# Tuning an antibody against a schistosome NADH dehydrogenase subunit

Our target was NADH dehydrogenase [ubiquinone] 1 alpha subcomplex subunit 2, from Schistosomatidae.

Target sequence: MAKFGAKVRELRFLVAHTAPSSAGIRDFISRHYLSLKSANPHVKFMIRESEGITPKVFARYEMGKEDYISVANNTADDIISRLKTLDRV

Starting antibody Fv, numbered sequentially along each chain: VH: QVQLVQSGAEVKKPGSSVKVSCKASGYTFTDSDYSWVRQAPGQGLEYLGIIALLFDSTNYNEKFKGRVTITADKSTSTAYMELSSLRSEDTAVYYCARANLNFLSEESGFDVWGQGTMVTVSS VL: DVVMTQSPLSLPVTLGQPASISCRSSQSLVFFRGVNLLYWFQQRPGQSPRRLIYKASDRDSGVPDRFSGSGSGTDFTLKISRVEAEDVGVYYCMQLLQMPHTFGQGTKLEIK

Predicted structure:
Amino acid sequence: MAKFGAKVRELRFLVAHTAPSSAGIRDFISRHYLSLKSANPHVKFMIRESEGITPKVFARYEMGKEDYISVANNTADDIISRLKTLDRV
Amino acid sequence: QVQLVQSGAEVKKPGSSVKVSCKASGYTFTDSDYSWVRQAPGQGLEYLGIIALLFDSTNYNEKFKGRVTITADKSTSTAYMELSSLRSEDTAVYYCARANLNFLSEESGFDVWGQGTMVTVSS
Amino acid sequence: DVVMTQSPLSLPVTLGQPASISCRSSQSLVFFRGVNLLYWFQQRPGQSPRRLIYKASDRDSGVPDRFSGSGSGTDFTLKISRVEAEDVGVYYCMQLLQMPHTFGQGTKLEIK
């Protein structure tokens, strides 16, 4: 379950246009992003797309603190399961 | 065949509650989200909220927050919408819709609608 | 909330003539990979809404090719090339990008 606590303020999804290492995050965005956004109305969602980017998901918390996961070559299902590591209670 | 079948018409008194069911068939219930939309007589469509089954979460239109509750029963493939503290202006047809948020799919958006449930609120 | 504005709200059309319905959003509906999350629905008298167009321009299965959607960003159009009697009803645009999802006011199409 990827419902985030109140301390998560923002999720940023970094994705390459075409690179194979971003195929999983592109699939995740097409299939799950909008539903995840609807499930987390307190969280700001952003997508940053660039050809040379390594795919990552950043979380921003209170006081400007951030953390991220690298999702290169992850499947969409891998990303769903790993997103909860960005939650803060 | 992909279908959403809703419960029958209801007549309610002001101040009471109504719970409308929406049974899905012809696909895997948990693969979609489900939304509720209402239409007062002679009026347009109004979004009430959505249940995101993958994430076990709900999102409500702020206009109805506090009065609307959307739930689902996965064992019966049924979504529910409950509206409390009914007023005469809540008289409307209530629709459920499959809300497929996979935006690249041809199933994207509200691609399947229930037949509607008339709820009449009168003294 | 994203405000969806349709025009006209009432559209009397002579049978066999074209019809055009405008939908404008208060913010851009362009999403990932340039996809516009704008949808068109038809509601015939006494019926549930039916999706006609998804993603601004993709016609749903079973929708006649006289229906077409176009536009991008904030300005969208539904066109019917030759209106037929069964086209009578109310047409709604809807955006899927932001919560809450919002509809236009509806355009009532009638044969004059």

The structures were computed rather than measured, so please take every effect on binding as a prediction.

## 1. Heavy phenylalanine 103 to histidine

We began in CDR-H3, where heavy Phe103 lay against the target's Ile29, Ser30 and Leu34 and shared a backbone-to-backbone hydrogen bond with Ser30.

With histidine there, the variant ranked level with the starting design, which remained the parent sequence. His103 kept the bond and the packing at Ser30 but let go of Ile29 and Leu34, while heavy Phe55 traded target Ala39 for His32. The phenyl ring's extra reach apparently offered little net benefit.

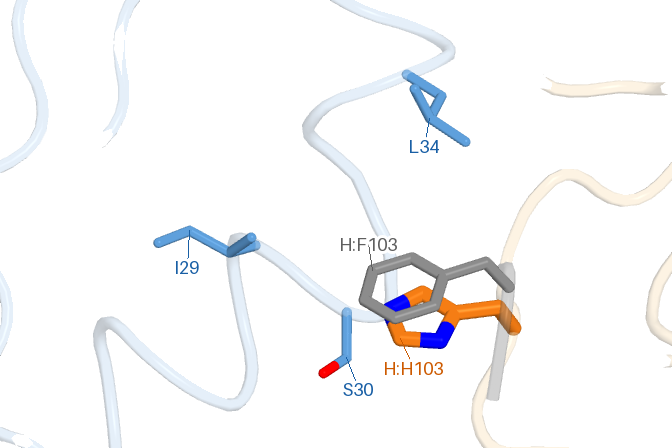
Heavy phenylalanine 103 to histidine, with the old side chain gray, the new one orange, and target Ile29, Ser30 and Leu34 blue. The close-ups each come from a single predicted structure, whose polar contacts are dashed; the description keeps to bonds found in a majority of the models.

## 2. Light phenylalanine 31 to methionine

Over in CDR-L1, light Phe31 touched the target's Tyr33, Leu34 and Ile47.

Methionine left the ranking essentially unchanged and was not kept. Met31 reached only Tyr33, which suggested that a flexible hydrophobic chain against that ring could stand in for an aromatic one.

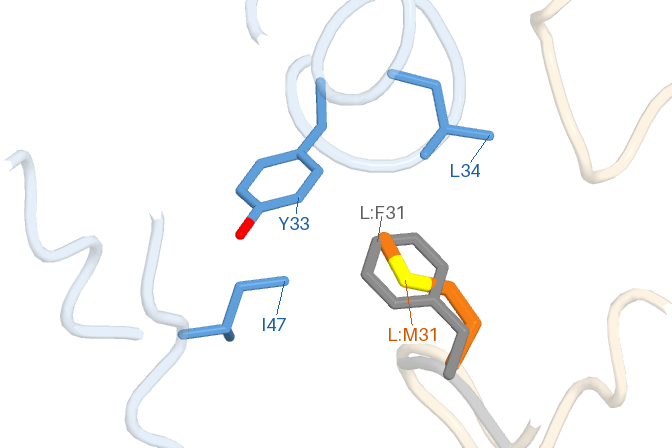
Light phenylalanine 31 to methionine, beside target Tyr33, Leu34 and Ile47.

## 3. Light phenylalanine 32 to aspartate

Next door, light Phe32 spanned a patch of helix and strand formed by target Val15, Arg26, Ile29, Ile47 and Glu49.

The aspartate variant ranked far lower, and it could not be placed reliably on the target. We had no new contacts to read, but a short, charged side chain was probably a poor match for a largely hydrophobic patch bordered by Glu49.

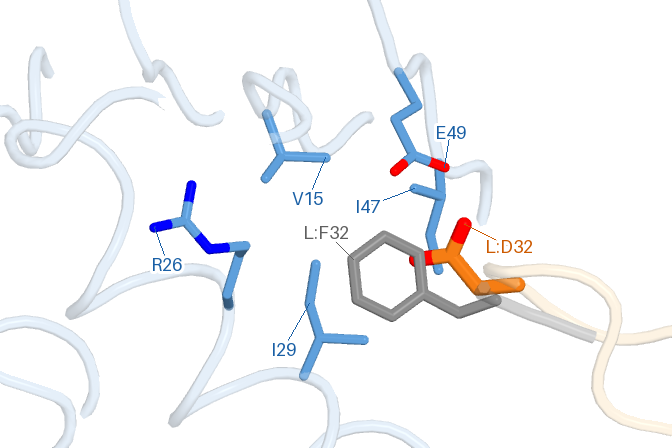
Light phenylalanine 32 to aspartate, overlaid on the parent's pose, with target Val15, Arg26, Ile29, Ile47 and Glu49.

## 4. Heavy phenylalanine 103 to valine

Back at heavy 103, a small branched side chain replaced the ring that had touched target Ile29, Ser30 and Leu34.

This variant ranked higher and became the parent sequence. Val103 held on to Ser30, backbone bond included, and heavy Leu104 gained contact with target Arg31. Remember that histidine had shed the same contacts with no benefit. Valine's compact shape may have helped the loop settle against the helix.

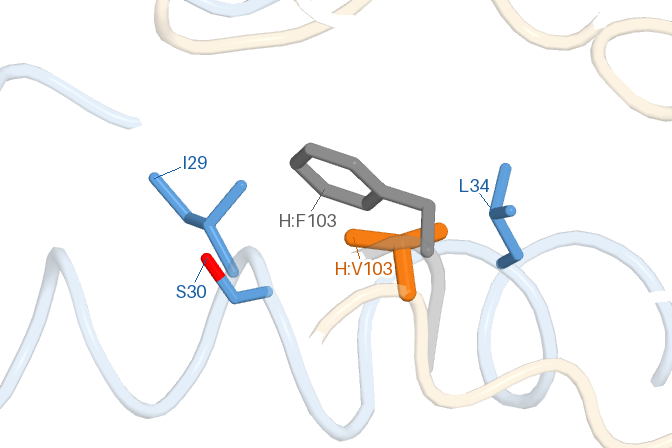
Heavy phenylalanine 103 to valine, near target Ile29, Ser30 and Leu34.

## 5. Light phenylalanine 32 to tyrosine

This mutation added just a hydroxyl to the ring resting on target Val15, Arg26, Ile29, Ile47 and Glu49.

It ranked lower than the parent sequence. Tyr32 formed a hydrogen bond to Glu49 but lost Val15, and heavy Leu104 came away from target Arg31. Taken with the aspartate result, this suggested that the patch preferred a wholly nonpolar ring, even over one offering a new hydrogen bond.

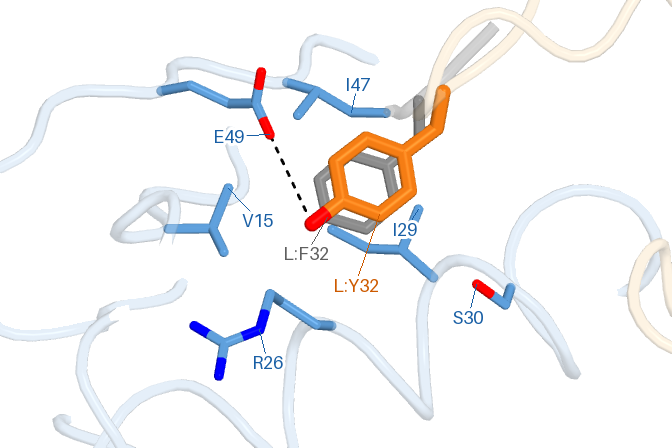
Light phenylalanine 32 to tyrosine, among target Val15, Arg26, Ile29, Ile47 and Glu49.

## 6. Heavy serine 32 to tyrosine and light methionine 99 to glutamate

Here two mutations arrived together. Heavy Ser32, in CDR-H1, had no lasting contact with the target, while light Met99, in CDR-L3, leaned on target Ser38.

The pair ranked higher, and both entered the parent sequence. Light Glu99 kept the packing and added a hydrogen bond to Ser38, whereas heavy Tyr32 still found no regular partner. Elsewhere, light Leu37 met target Leu34, heavy Leu54 eased away from target His32, and light Gln98 lost its bond to target Lys37. The glutamate's bond was a plausible contributor, but this comparison could not divide the credit.

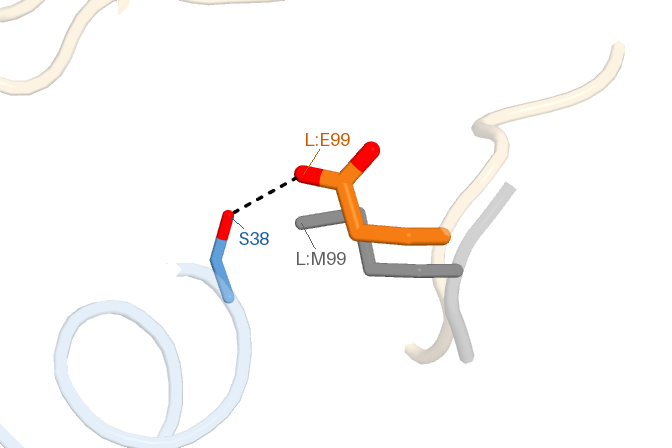
Light methionine 99 to glutamate, next to target Ser38.

## 7. Heavy leucine 54 to tyrosine

By this point heavy Leu54, in CDR-H2, only grazed target His32.

Tyrosine ranked about the same, so leucine stayed. The larger ring pressed against target His32 and Ile80, and heavy Phe55 also picked up His32. The contacts did not explain why this added packing earned nothing.

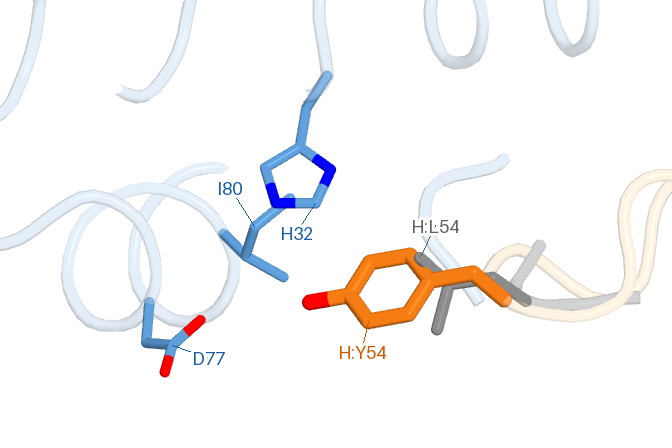
Heavy leucine 54 to tyrosine, with target His32, Asp77 and Ile80.

## 8. Light arginine 33 to lysine

In the parent sequence, light Arg33 of CDR-L1 hydrogen-bonded to the backbone of target His17 and lay against target Arg26, despite their shared positive charge.

The ranking hardly moved, and arginine was retained. Lys33 lost the His17 bond but kept both the packing and the like-charge encounter with Arg26. That bond therefore seemed dispensable.

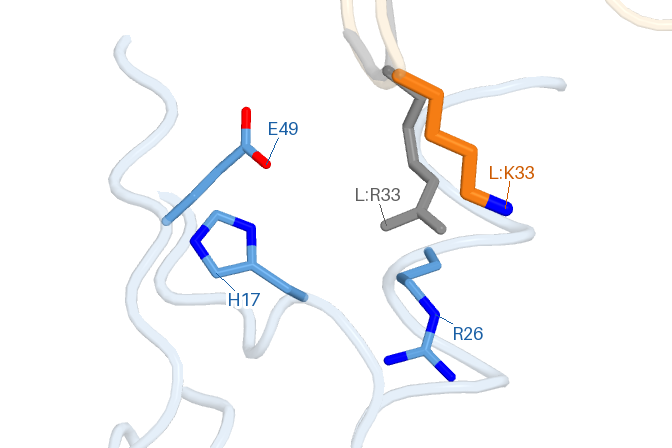
Light arginine 33 to lysine, near target His17, Arg26 and Glu49.

## 9. Heavy aspartate 56 to isoleucine and light leucine 97 to isoleucine

Heavy Asp56, in CDR-H2, made a backbone hydrogen bond to target Lys3. Light Leu97, in CDR-L3, merely brushed target Leu34 and Lys37.

Together the mutations ranked level with the parent sequence, and neither was carried forward. Heavy Ile56 had no persistent target contact, and light Ile97 skimmed the same residues as before. Both positions looked peripheral, although opposing effects could have cancelled.

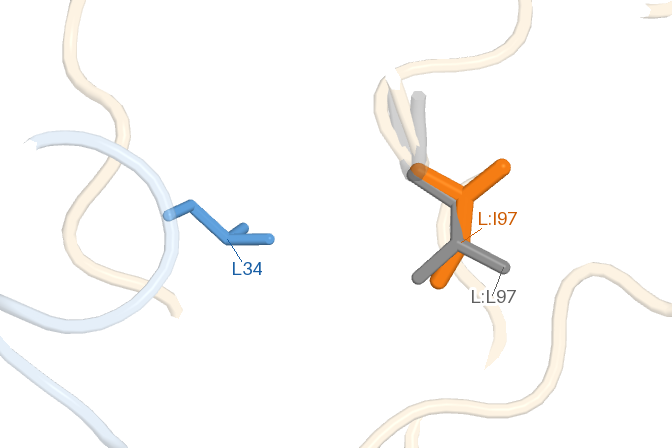
Light leucine 97 to isoleucine, beside target Leu34.

## 10. Light arginine 33 to tyrosine and light glutamate 99 to threonine

This pair replaced light Arg33, which touched target His17 and Arg26, and light Glu99, which packed against and hydrogen-bonded to target Ser38.

The variant ranked lower. Light Tyr33 still met Arg26 and light Thr99 still met Ser38, but neither kept its hydrogen bond. Light Phe31 meanwhile gained target Ile29 and Ile47. Since lysine had given up the His17 bond harmlessly, the loss at Ser38 was the likelier cause, though the tyrosine could not be cleared.

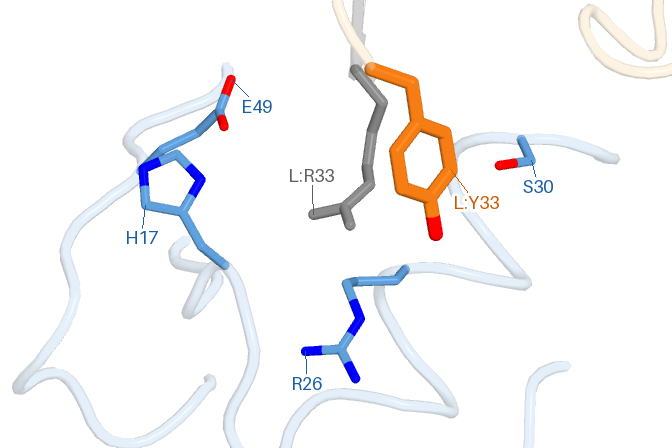
Light arginine 33 to tyrosine, with target His17, Arg26, Ser30 and Glu49.

## 11. Light leucine 96 to tyrosine

Light Leu96, in CDR-L3, made only glancing contact with target Leu34. What did a tyrosine do there?

It ranked far lower. Tyr96 was no more engaged with the target, yet heavy Phe55 lost target Ala2 and light Leu37 lost target Leu34. The effect was probably indirect, with the bulky ring disturbing how the antibody's own loops fitted together.

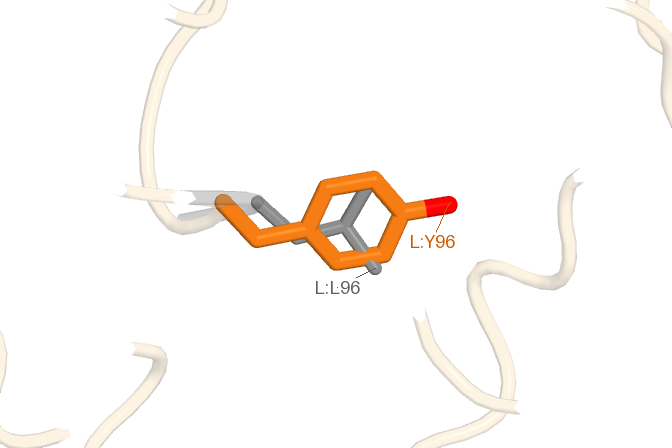
Light leucine 96 to tyrosine, with no target residue near enough to be drawn.

## 12. Heavy phenylalanine 55 to leucine

In CDR-H2, heavy Phe55 rested on the target's Ala2 and on its helix at Ser35 and Leu36.

Leucine made no clear difference to the ranking and was not adopted. It kept Ser35, gave up Ala2 and Leu36, and found target Met1. This area seemed able to accommodate hydrophobic side chains of different shapes.

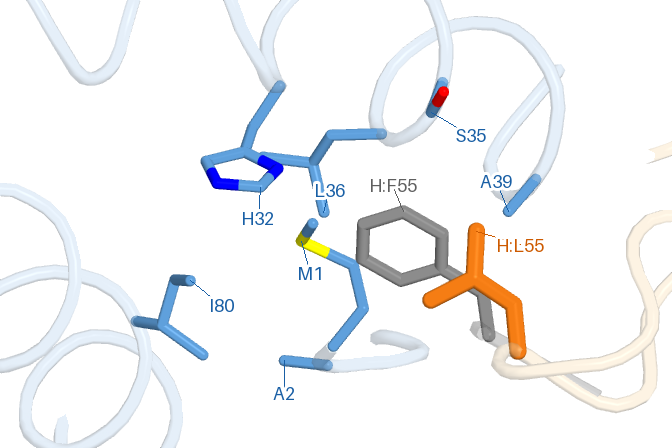
Heavy phenylalanine 55 to leucine, amid target residues including Met1, Ala2, Ser35 and Leu36.

## 13. Heavy asparagine 59 to glutamine

Further along CDR-H2, heavy Asn59 hydrogen-bonded to the backbone of target Ser38. Glutamine offered the same amide on a chain one carbon longer.

That variant ranked far lower. Gln59 lost the bond and lay against target Pro41 instead, although light Gln98 recovered its bond to target Lys37. Hydrogen bonds are sensitive to distance and angle, and the longer chain likely carried the amide out of position.

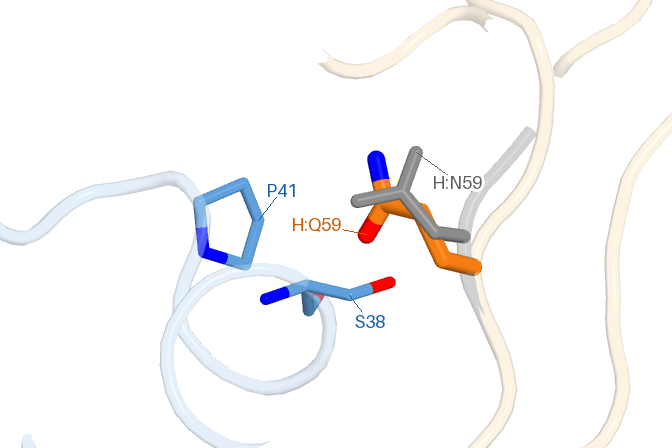
Heavy asparagine 59 to glutamine, near target Ser38 and Pro41.

## 14. Light glutamate 99 to leucine

This time light Glu99, with its packing and hydrogen bond at target Ser38, was mutated alone.

Leucine ranked lower. It still touched Ser38, but its side chain could not hydrogen-bond. Light Phe31 gained target Ile29 and light Gln98 bonded to target Lys37, evidently without making up the difference. Methionine, threonine and leucine all lacked the Ser38 bond, and each appeared on the lower side of its comparison, supporting the idea that this bond, or the charge behind it, mattered.

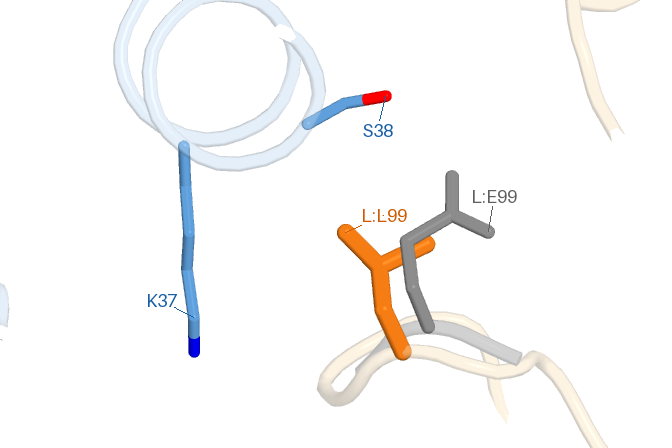
Light glutamate 99 to leucine, beside target Lys37 and Ser38.

## 15. Light leucine 96 to phenylalanine

We returned to light Leu96, just within reach of target Leu34.

With phenylalanine the variant ranked lower, though by less than with tyrosine. Phe96 also only skirted Leu34, and light Glu99 lost its packing on target Ser38. Both rings had loosened contacts elsewhere, which pointed to limited room inside the antibody, with tyrosine's hydroxyl perhaps adding to the strain.

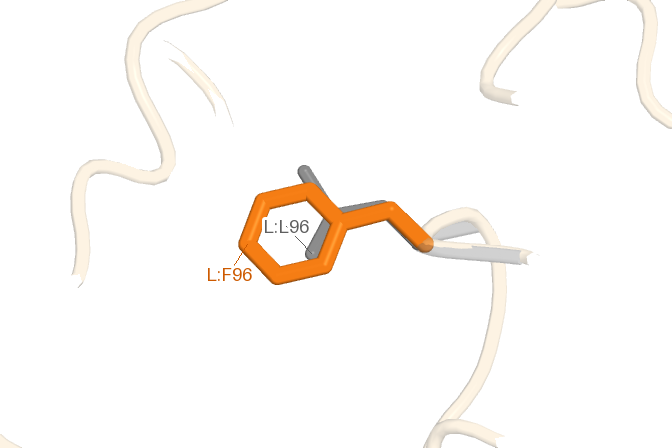
Light leucine 96 to phenylalanine, with no target residue close enough to appear.

## 16. Light phenylalanine 31 to histidine

In the parent sequence, light Phe31 now sat against target Tyr33 and Leu34.

Histidine ranked far lower, and no trustworthy arrangement of the complex emerged. Recall that methionine had been tolerated here in the starting design. The position therefore seemed to need hydrophobic character more than a ring, and histidine was probably too polar.

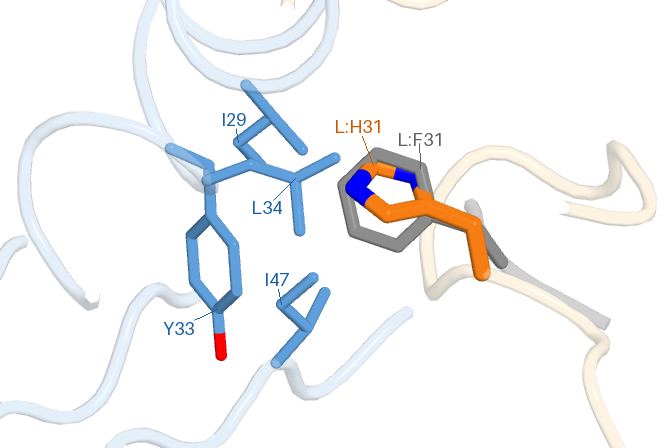
Light phenylalanine 31 to histidine, overlaid on the parent's pose, with target Ile29, Tyr33, Leu34 and Ile47.

## 17. Heavy serine 57 to glycine

Heavy Ser57, in CDR-H2, lay against target Ala39, and this mutation removed its side chain.

The variant ranked higher and became the parent sequence. Gly57 made only faint contact with target Lys3 and Ala39. Around it, however, heavy Asp33 bonded to target Ser35, heavy Phe55 reached target His32, and light Gln98 bonded to target Lys37. Glycine's small size or backbone freedom may have let the antibody seat more comfortably along the helix.

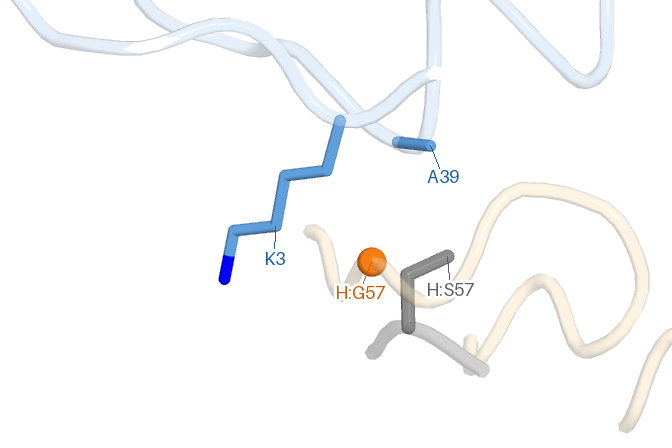
Heavy serine 57 to glycine, near target Lys3 and Ala39.

## What the predictions favored

The glycine variant was the best overall and ranked far higher than the start. It carried heavy serine 32 to tyrosine, heavy serine 57 to glycine, heavy phenylalanine 103 to valine and light methionine 99 to glutamate, and its interface was modelled with confidence.

Final sequence: VH: QVQLVQSGAEVKKPGSSVKVSCKASGYTFTDYDYSWVRQAPGQGLEYLGIIALLFDGTNYNEKFKGRVTITADKSTSTAYMELSSLRSEDTAVYYCARANLNVLSEESGFDVWGQGTMVTVSS VL: DVVMTQSPLSLPVTLGQPASISCRSSQSLVFFRGVNLLYWFQQRPGQSPRRLIYKASDRDSGVPDRFSGSGSGTDFTLKISRVEAEDVGVYYCMQLLQEPHTFGQGTKLEIK

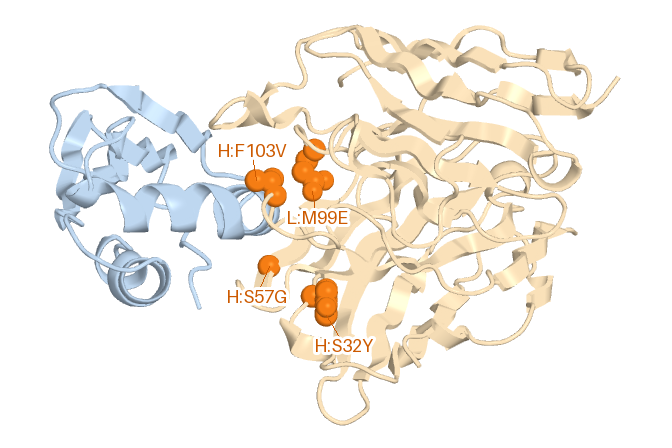
The whole final complex, with the target pale blue, the antibody pale orange, and side chains that differ from the start as orange spheres.

So what did this target want? First, the predictions favored nonpolar side chains in CDR-L1: phenylalanine at light 32 over target Val15, Ile29 and Ile47, and phenylalanine or methionine at light 31 against target Tyr33. Second, they favored well-placed hydrogen bonds to target Ser38, from asparagine at heavy 59 and glutamate at light 99.

Third, they favored compact residues at two spots facing the helices, valine at heavy 103 and glycine at heavy 57. Heavy 55 accepted either phenylalanine or leucine. Heavy Asp33, Leu101, Asn102 and Leu104 and light Gln98 also lined the interface, though their preferences went untested.

For predicted binding, the things to avoid were polar replacements at light 31 or 32, a longer amide at heavy 59, a nonpolar residue at light 99, and aromatic bulk in place of leucine at light 96.